The target is an ArsR/SmtB family metalloregulatory transcription factor from Actinomycetes: MSFDTRQLTTAAELKALAHPLRLAIAERLGIDGPMTASELAEVLDETPANCSWHLRKLAEHGLVEETNEGRGRRRPWRATSVGLTWDEGTDDPNRNAAGRELTEQIIQREVDRFRRNRIVAETDEWRLGAIQNAVWMTEAEASVWHDDLKEVMMRYRGRLTGDADRPDGARLVHMLALASVDREGDR

The starting design is a 64-residue minibinder: SGILSEEEREEIQEELRRILEWLRENVPPEYRPDVDWVLEFLEEGMIEDTLILIGQFAAEVAAN

Structure prediction before any mutation:
């Protein structure tokens, strides 16, 4: 089964993910594959009941689903997609506000992770770090650039969907890319 | 803390049932399935889990 990126289109979907524990659950299922509520509780330092509650809230929006294995509360859950996208510039202000909140939570989560995972003394083995740049682009140029960046970031997504095998020595690499245009008239 | 007698557990279970039934009748209809789901834990005798879930439900309602 191939899991593609899912576009979130409603304020309700975005609000369901804009909760720290629900975001952590969705992330864990996307990375590690199917897990029971008890397994999630152990890795997230939570109770199984609380994880079951949040799994149910995610499932109401189709973001996770129970698998056909096991019985009752012992069925593993799985993510229904590999990645998520959403627009923050729609004509629905509630959808836009919910999307901005989700984006802010992801930014905070990934920046905190980067700070924890940065190992300066060991960087020669893994040559990863921050990339920052600013350059003048037209709207059309920025659109093409943004699409190219998405393609690069999704190059190995088959290793999450199960369409490709994970090679020996692979470790999980977290990526966040943010781009914005200055407001008209800013210096 | 400590071990509860069977009589004490039954008293707590009945009090929790009363609270959940009140919630079911007083929350907006879109929350009733959540209350029913918490009641399932109570009916299985999972008192501590039920307390956790009532707290979580209350927090979610207050956030909306």

The site is a mostly helical patch of the target. Its aromatic W53 lies among A49, N50, S52 and H54, with charged R22, R56, K57 and E60 nearby, while T47 and R73 sit in loops. The binder meets this patch with its second and third helices.

All structures here are computed, as is every verdict on whether a mutation helps, hurts or leaves binding alone; nothing is measured. Each variant is built on the best design so far, the incumbent, and compared with it.

The first variant combines D to Q at position 34, in helix 2, with Q to N at position 56, in helix 3, and the modelled interface deteriorates. In the incumbent, binder D34 rests against target W53 and forms salt bridges with R56 and K57, while binder Q56 touches the same tryptophan and hydrogen bonds to target H54. The variant cannot be placed reliably, so neither mutation can be singled out.

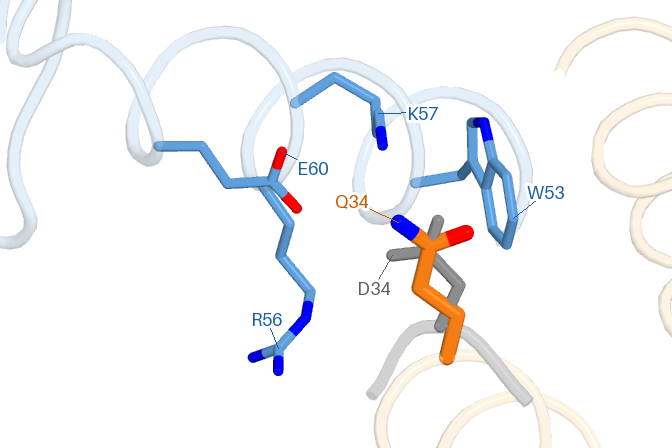
D to Q at position 34, with the old side chain gray, the new one orange, and target W53, R56, K57 and E60 blue. Dashes in these pictures mark polar contacts in a single prediction; the text follows the consensus of the predictions, so the two can differ.

With D to M at position 49, in helix 3, the modelled interface deteriorates sharply. The aspartate lies against target A49, and with methionine no dependable binding arrangement emerges. A longer, uncharged side chain may fit poorly here, though that modest contact hardly explains so large a loss.

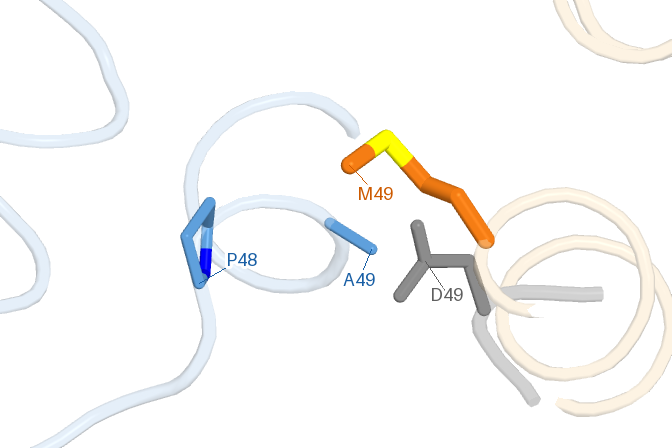
D to M at position 49, beside target P48 and A49.

Pairing D to V at position 34 with I to V at position 52, in helix 3, makes the modelled interface much worse. Valine cannot reproduce the aspartate's salt bridges to target R56 and K57, and it has less reach than the isoleucine that meets target T47. Either could matter, but the new complex is too uncertain to tell.

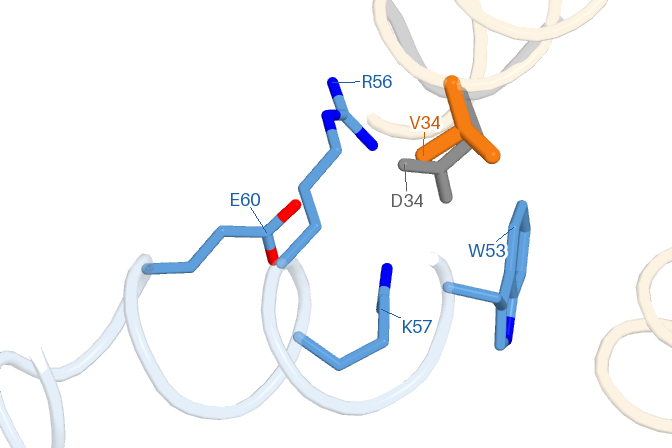
D to V at position 34, overlaid on the incumbent's pose, with target W53, R56, K57 and E60.

Changing I to N at position 52 leaves the modelled interface about level. The asparagine gives up the contact with target T47 and finds no steady partner, while binder E40 gains a salt bridge to target R73. Either the isoleucine contributes little or the new bridge compensates. The incumbent stays.

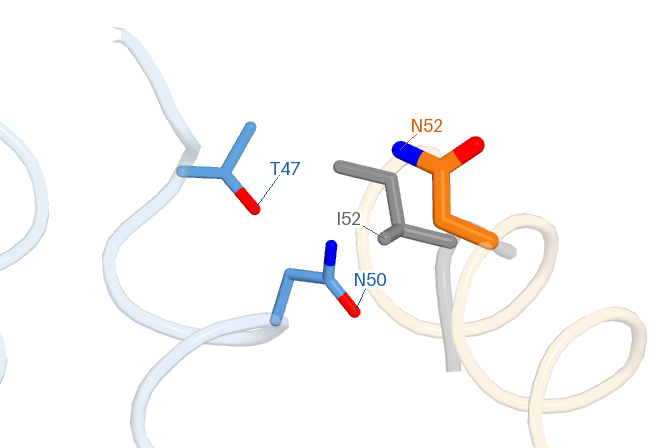
I to N at position 52, near target T47 and N50.

Next come D to S at position 49 and L to F at position 53, and the modelled interface deteriorates badly. Binder L53, in helix 3, nestles against target A49 and W53, and binder D49 shares that alanine. A phenyl ring might crowd this spot, but there is no trustworthy structure to check, and losing the aspartate could be enough.

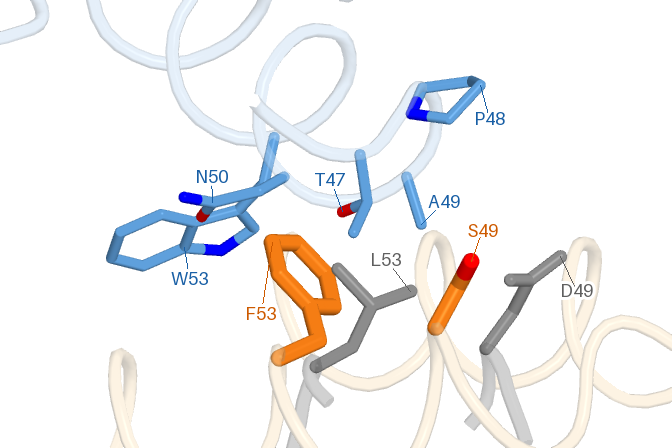
L to F at position 53 and D to S at position 49, with target T47, P48, A49, N50 and W53.

D to Q at position 49 together with L to G at position 53 also brings a large deterioration in the modelled interface. Glycine removes the side chain that covers target A49 and W53 and tends to destabilize helices. Again the binder finds no convincing placement, and again the effect cannot be separated from the loss of its D49.

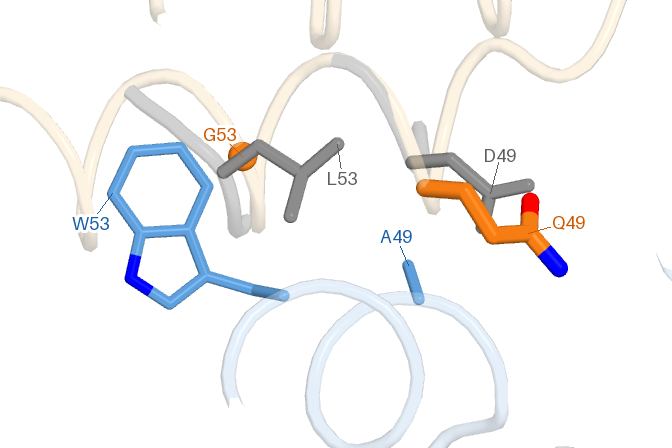
L to G at position 53 and D to Q at position 49, with target A49 and W53.

On changing W to F at position 37, in helix 2, the modelled interface improves. Phenylalanine lies against target S52, W53 and R56, just as tryptophan does, so the partners alone do not explain the gain. Perhaps the smaller ring settles more easily among them. This variant becomes the incumbent.

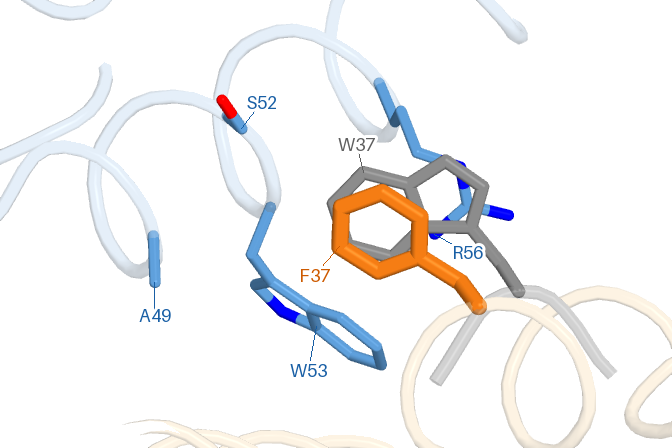
W to F at position 37, among target A49, S52, W53 and R56.

The next mutation is D to S at position 34, and the modelled interface deteriorates steeply. Serine still touches target W53 and hydrogen bonds to K57, but the salt bridges to R56 and K57 are gone. A negative charge seems valuable here, even with the target's own E60 close by.

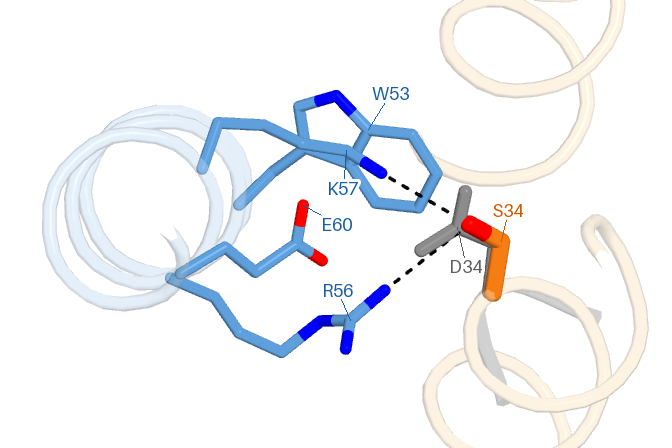
D to S at position 34, facing target W53, R56, K57 and E60.

F to L at position 37, combined with V to A at position 38, leaves the modelled interface far poorer. Leucine keeps target S52 and R56 but loses W53, and alanine drops the valine's faint touch on that same ring. Elsewhere, binder E60 stops resting on target K57, and new contacts from binder F41 and M46 fail to compensate. Uncovering the target's tryptophan is a plausible cause, though the mutations are not separated.

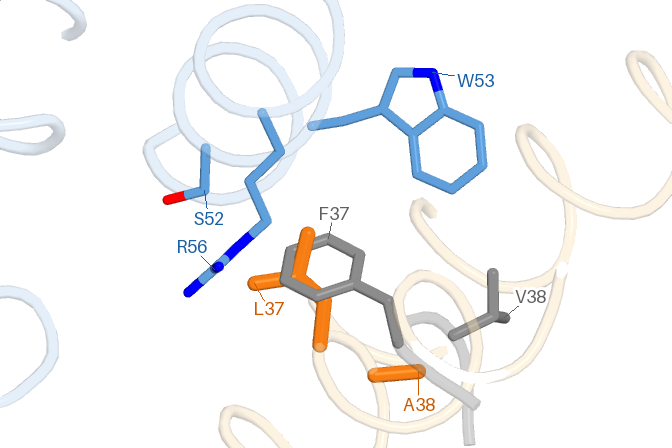
F to L at position 37 and V to A at position 38, with target S52, W53 and R56.

After F to L at position 57, in helix 3, the modelled interface is essentially unchanged. Both side chains lean on target W53, suggesting that this position can do its job without an aromatic ring. The incumbent keeps its phenylalanine.

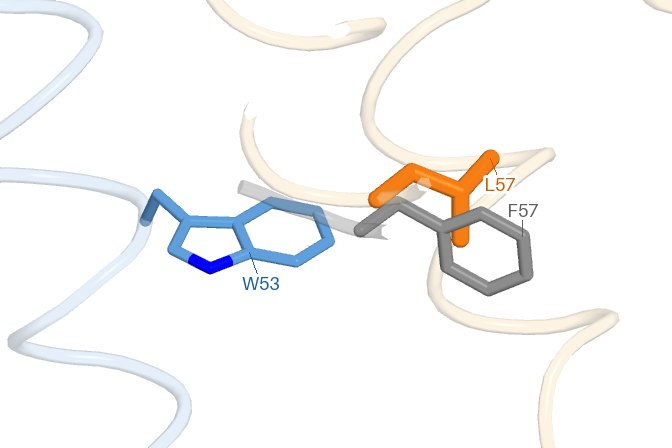
F to L at position 57, next to target W53.

When I to L at position 52 accompanies F to L at position 57, the modelled interface improves. In the incumbent, I52 only grazes target T47 and N50, whereas the new L52 sits against N50; binder L57 maintains the contact with target W53. Since the mutation at 57 is neutral alone, the differently branched side chain at 52 probably supplies the gain, although the two may cooperate. Both are carried forward.

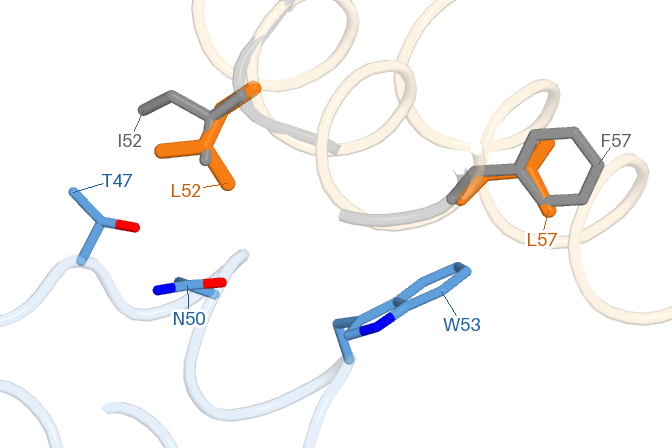
I to L at position 52 and F to L at position 57, with target T47, N50 and W53.

Swapping F to M at position 41, in helix 2, causes the modelled interface to deteriorate. The incumbent's phenylalanine covers target A49, while methionine lies against the loop residue R73 instead. A flexible chain beside an arginine may be a poor trade for a rigid ring over a small nonpolar surface.

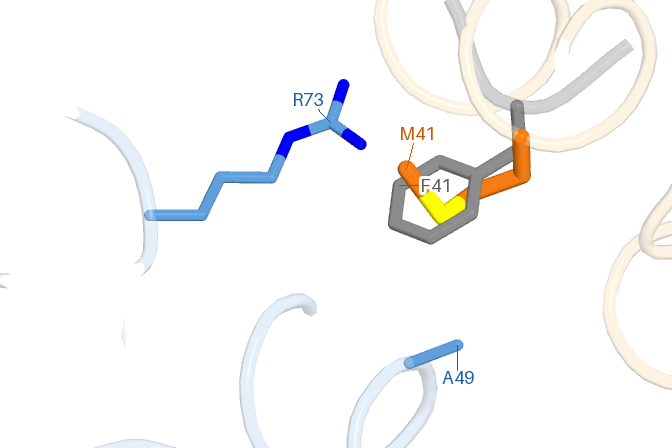
F to M at position 41, with target A49 and R73.

With Q to E at position 56, the modelled interface holds steady. In the current incumbent, the glutamine hydrogen bonds to target N50 and touches W53. Glutamate keeps only the tryptophan contact, and binder E60 loses its own contact with that ring. These losses do not show in the outcome, and the mutation is not kept.

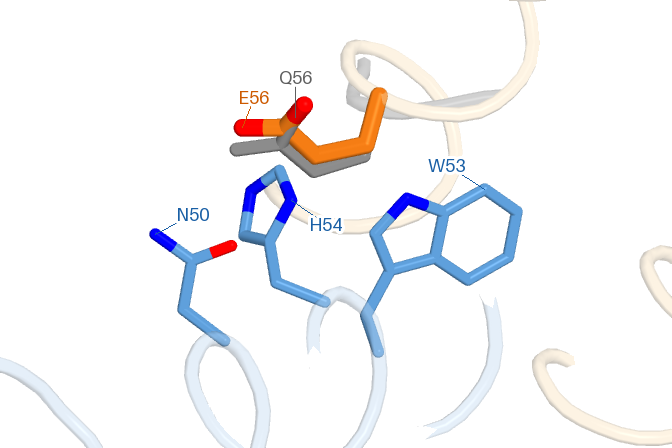
Q to E at position 56, near target N50, W53 and H54.

Q to N at position 56 improves the modelled interface. Asparagine preserves both the hydrogen bond to target N50 and the contact with W53, using a side chain one methylene shorter. The partners are the same, so the reason is uncertain, but a shorter amide may be easier to hold in place. N56 joins the incumbent.

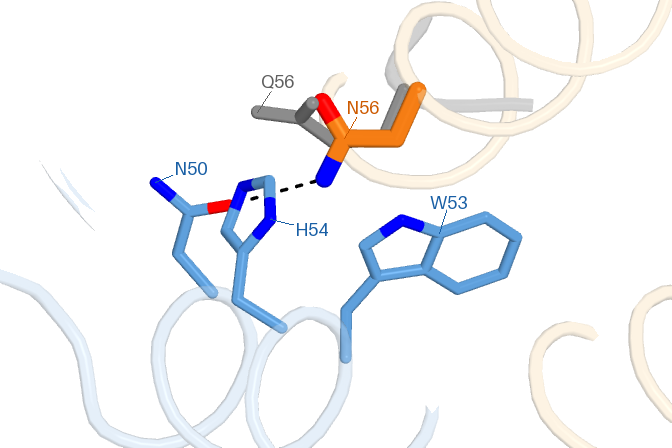
Q to N at position 56, near target N50, W53 and H54.

Now D to Q at position 34 appears on its own, and the modelled interface deteriorates severely. Glutamine stays against target W53 and hydrogen bonds to target E60, but forfeits the salt bridges to R56 and K57. Binder V38 gains contact with target W53 and binder E60 bridges to target K57, without rescuing the result. As with serine, the missing charge is the likely cause, and it may also account for the very first variant.

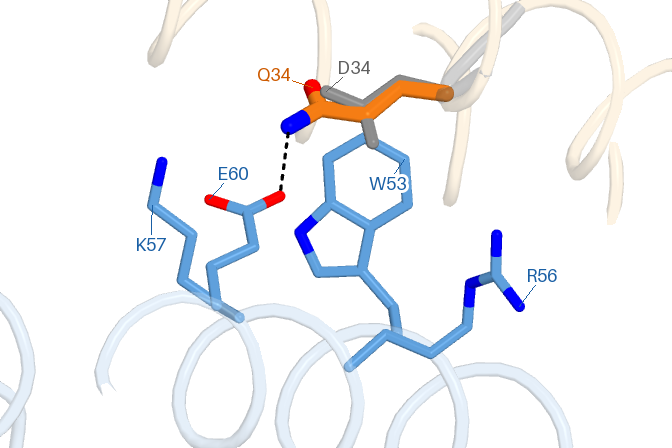
D to Q at position 34, facing target W53, R56, K57 and E60.

F to Y at position 37 makes little difference to the modelled interface. Tyrosine hydrogen bonds to target S52 while its ring stays against W53 and R56. The new bond may only repay the cost of taking a hydroxyl out of water. Phenylalanine remains.

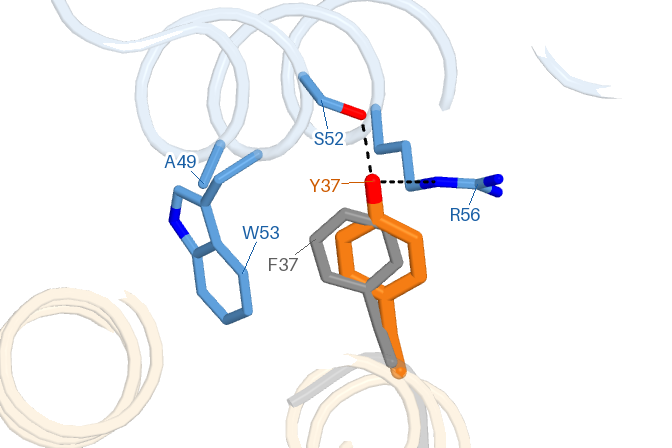
F to Y at position 37, among target A49, S52, W53 and R56.

Under L to W at position 52 plus E to K at position 60, both in helix 3, the modelled interface deteriorates greatly. In the incumbent, L52 meets target N50, and binder E60 forms a salt bridge with target R22 while lying along K57. Lysine would bring a positive charge to those basic residues, and tryptophan may be too bulky, but without a reliable model of the complex both ideas remain inferences.

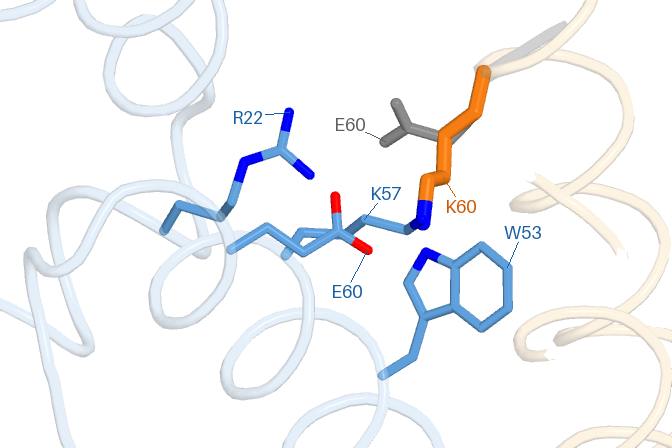
E to K at binder position 60, overlaid on the incumbent's pose, with target R22, W53, K57 and E60.

The best design overall is the incumbent left standing: SGILSEEEREEIQEELRRILEWLRENVPPEYRPDVDFVLEFLEEGMIEDTLLLIGNLAAEVAAN

It carries W to F at position 37, I to L at position 52, Q to N at position 56 and F to L at position 57. Its modelled interface is greatly improved over the start and is predicted with confidence.

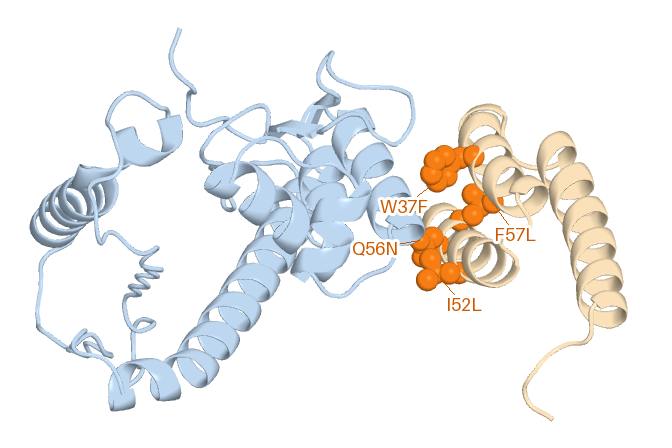
The whole final complex, with the target pale blue, the binder pale orange, and side chains that differ from the start as orange spheres.

The predictions favor a binder that surrounds target W53 with moderately sized side chains. That means an aromatic ring at binder position 37, where phenylalanine beats tryptophan and tyrosine does about as well as phenylalanine, along with leucine at 53 and leucine or phenylalanine at 57. Target N50 is best served by leucine at binder position 52 and the short amide of asparagine at 56. Target A49 is covered by the binder's F41, D49 and L53.

Around this core, the predictions favor acidic side chains facing the target's basic ones. The clearest case is binder D34, paired with target R56 and K57. Binder E44 and E60 pair with target R73 and R22 respectively, though neither is tested alone. The changes to avoid are neutral replacements at binder position 34 and methionine at 41 or 49. Other replacements at 49 or 53, leucine at 37, alanine at 38, tryptophan at 52 and lysine at 60 also deserve caution, although the evidence against them comes only from paired mutations.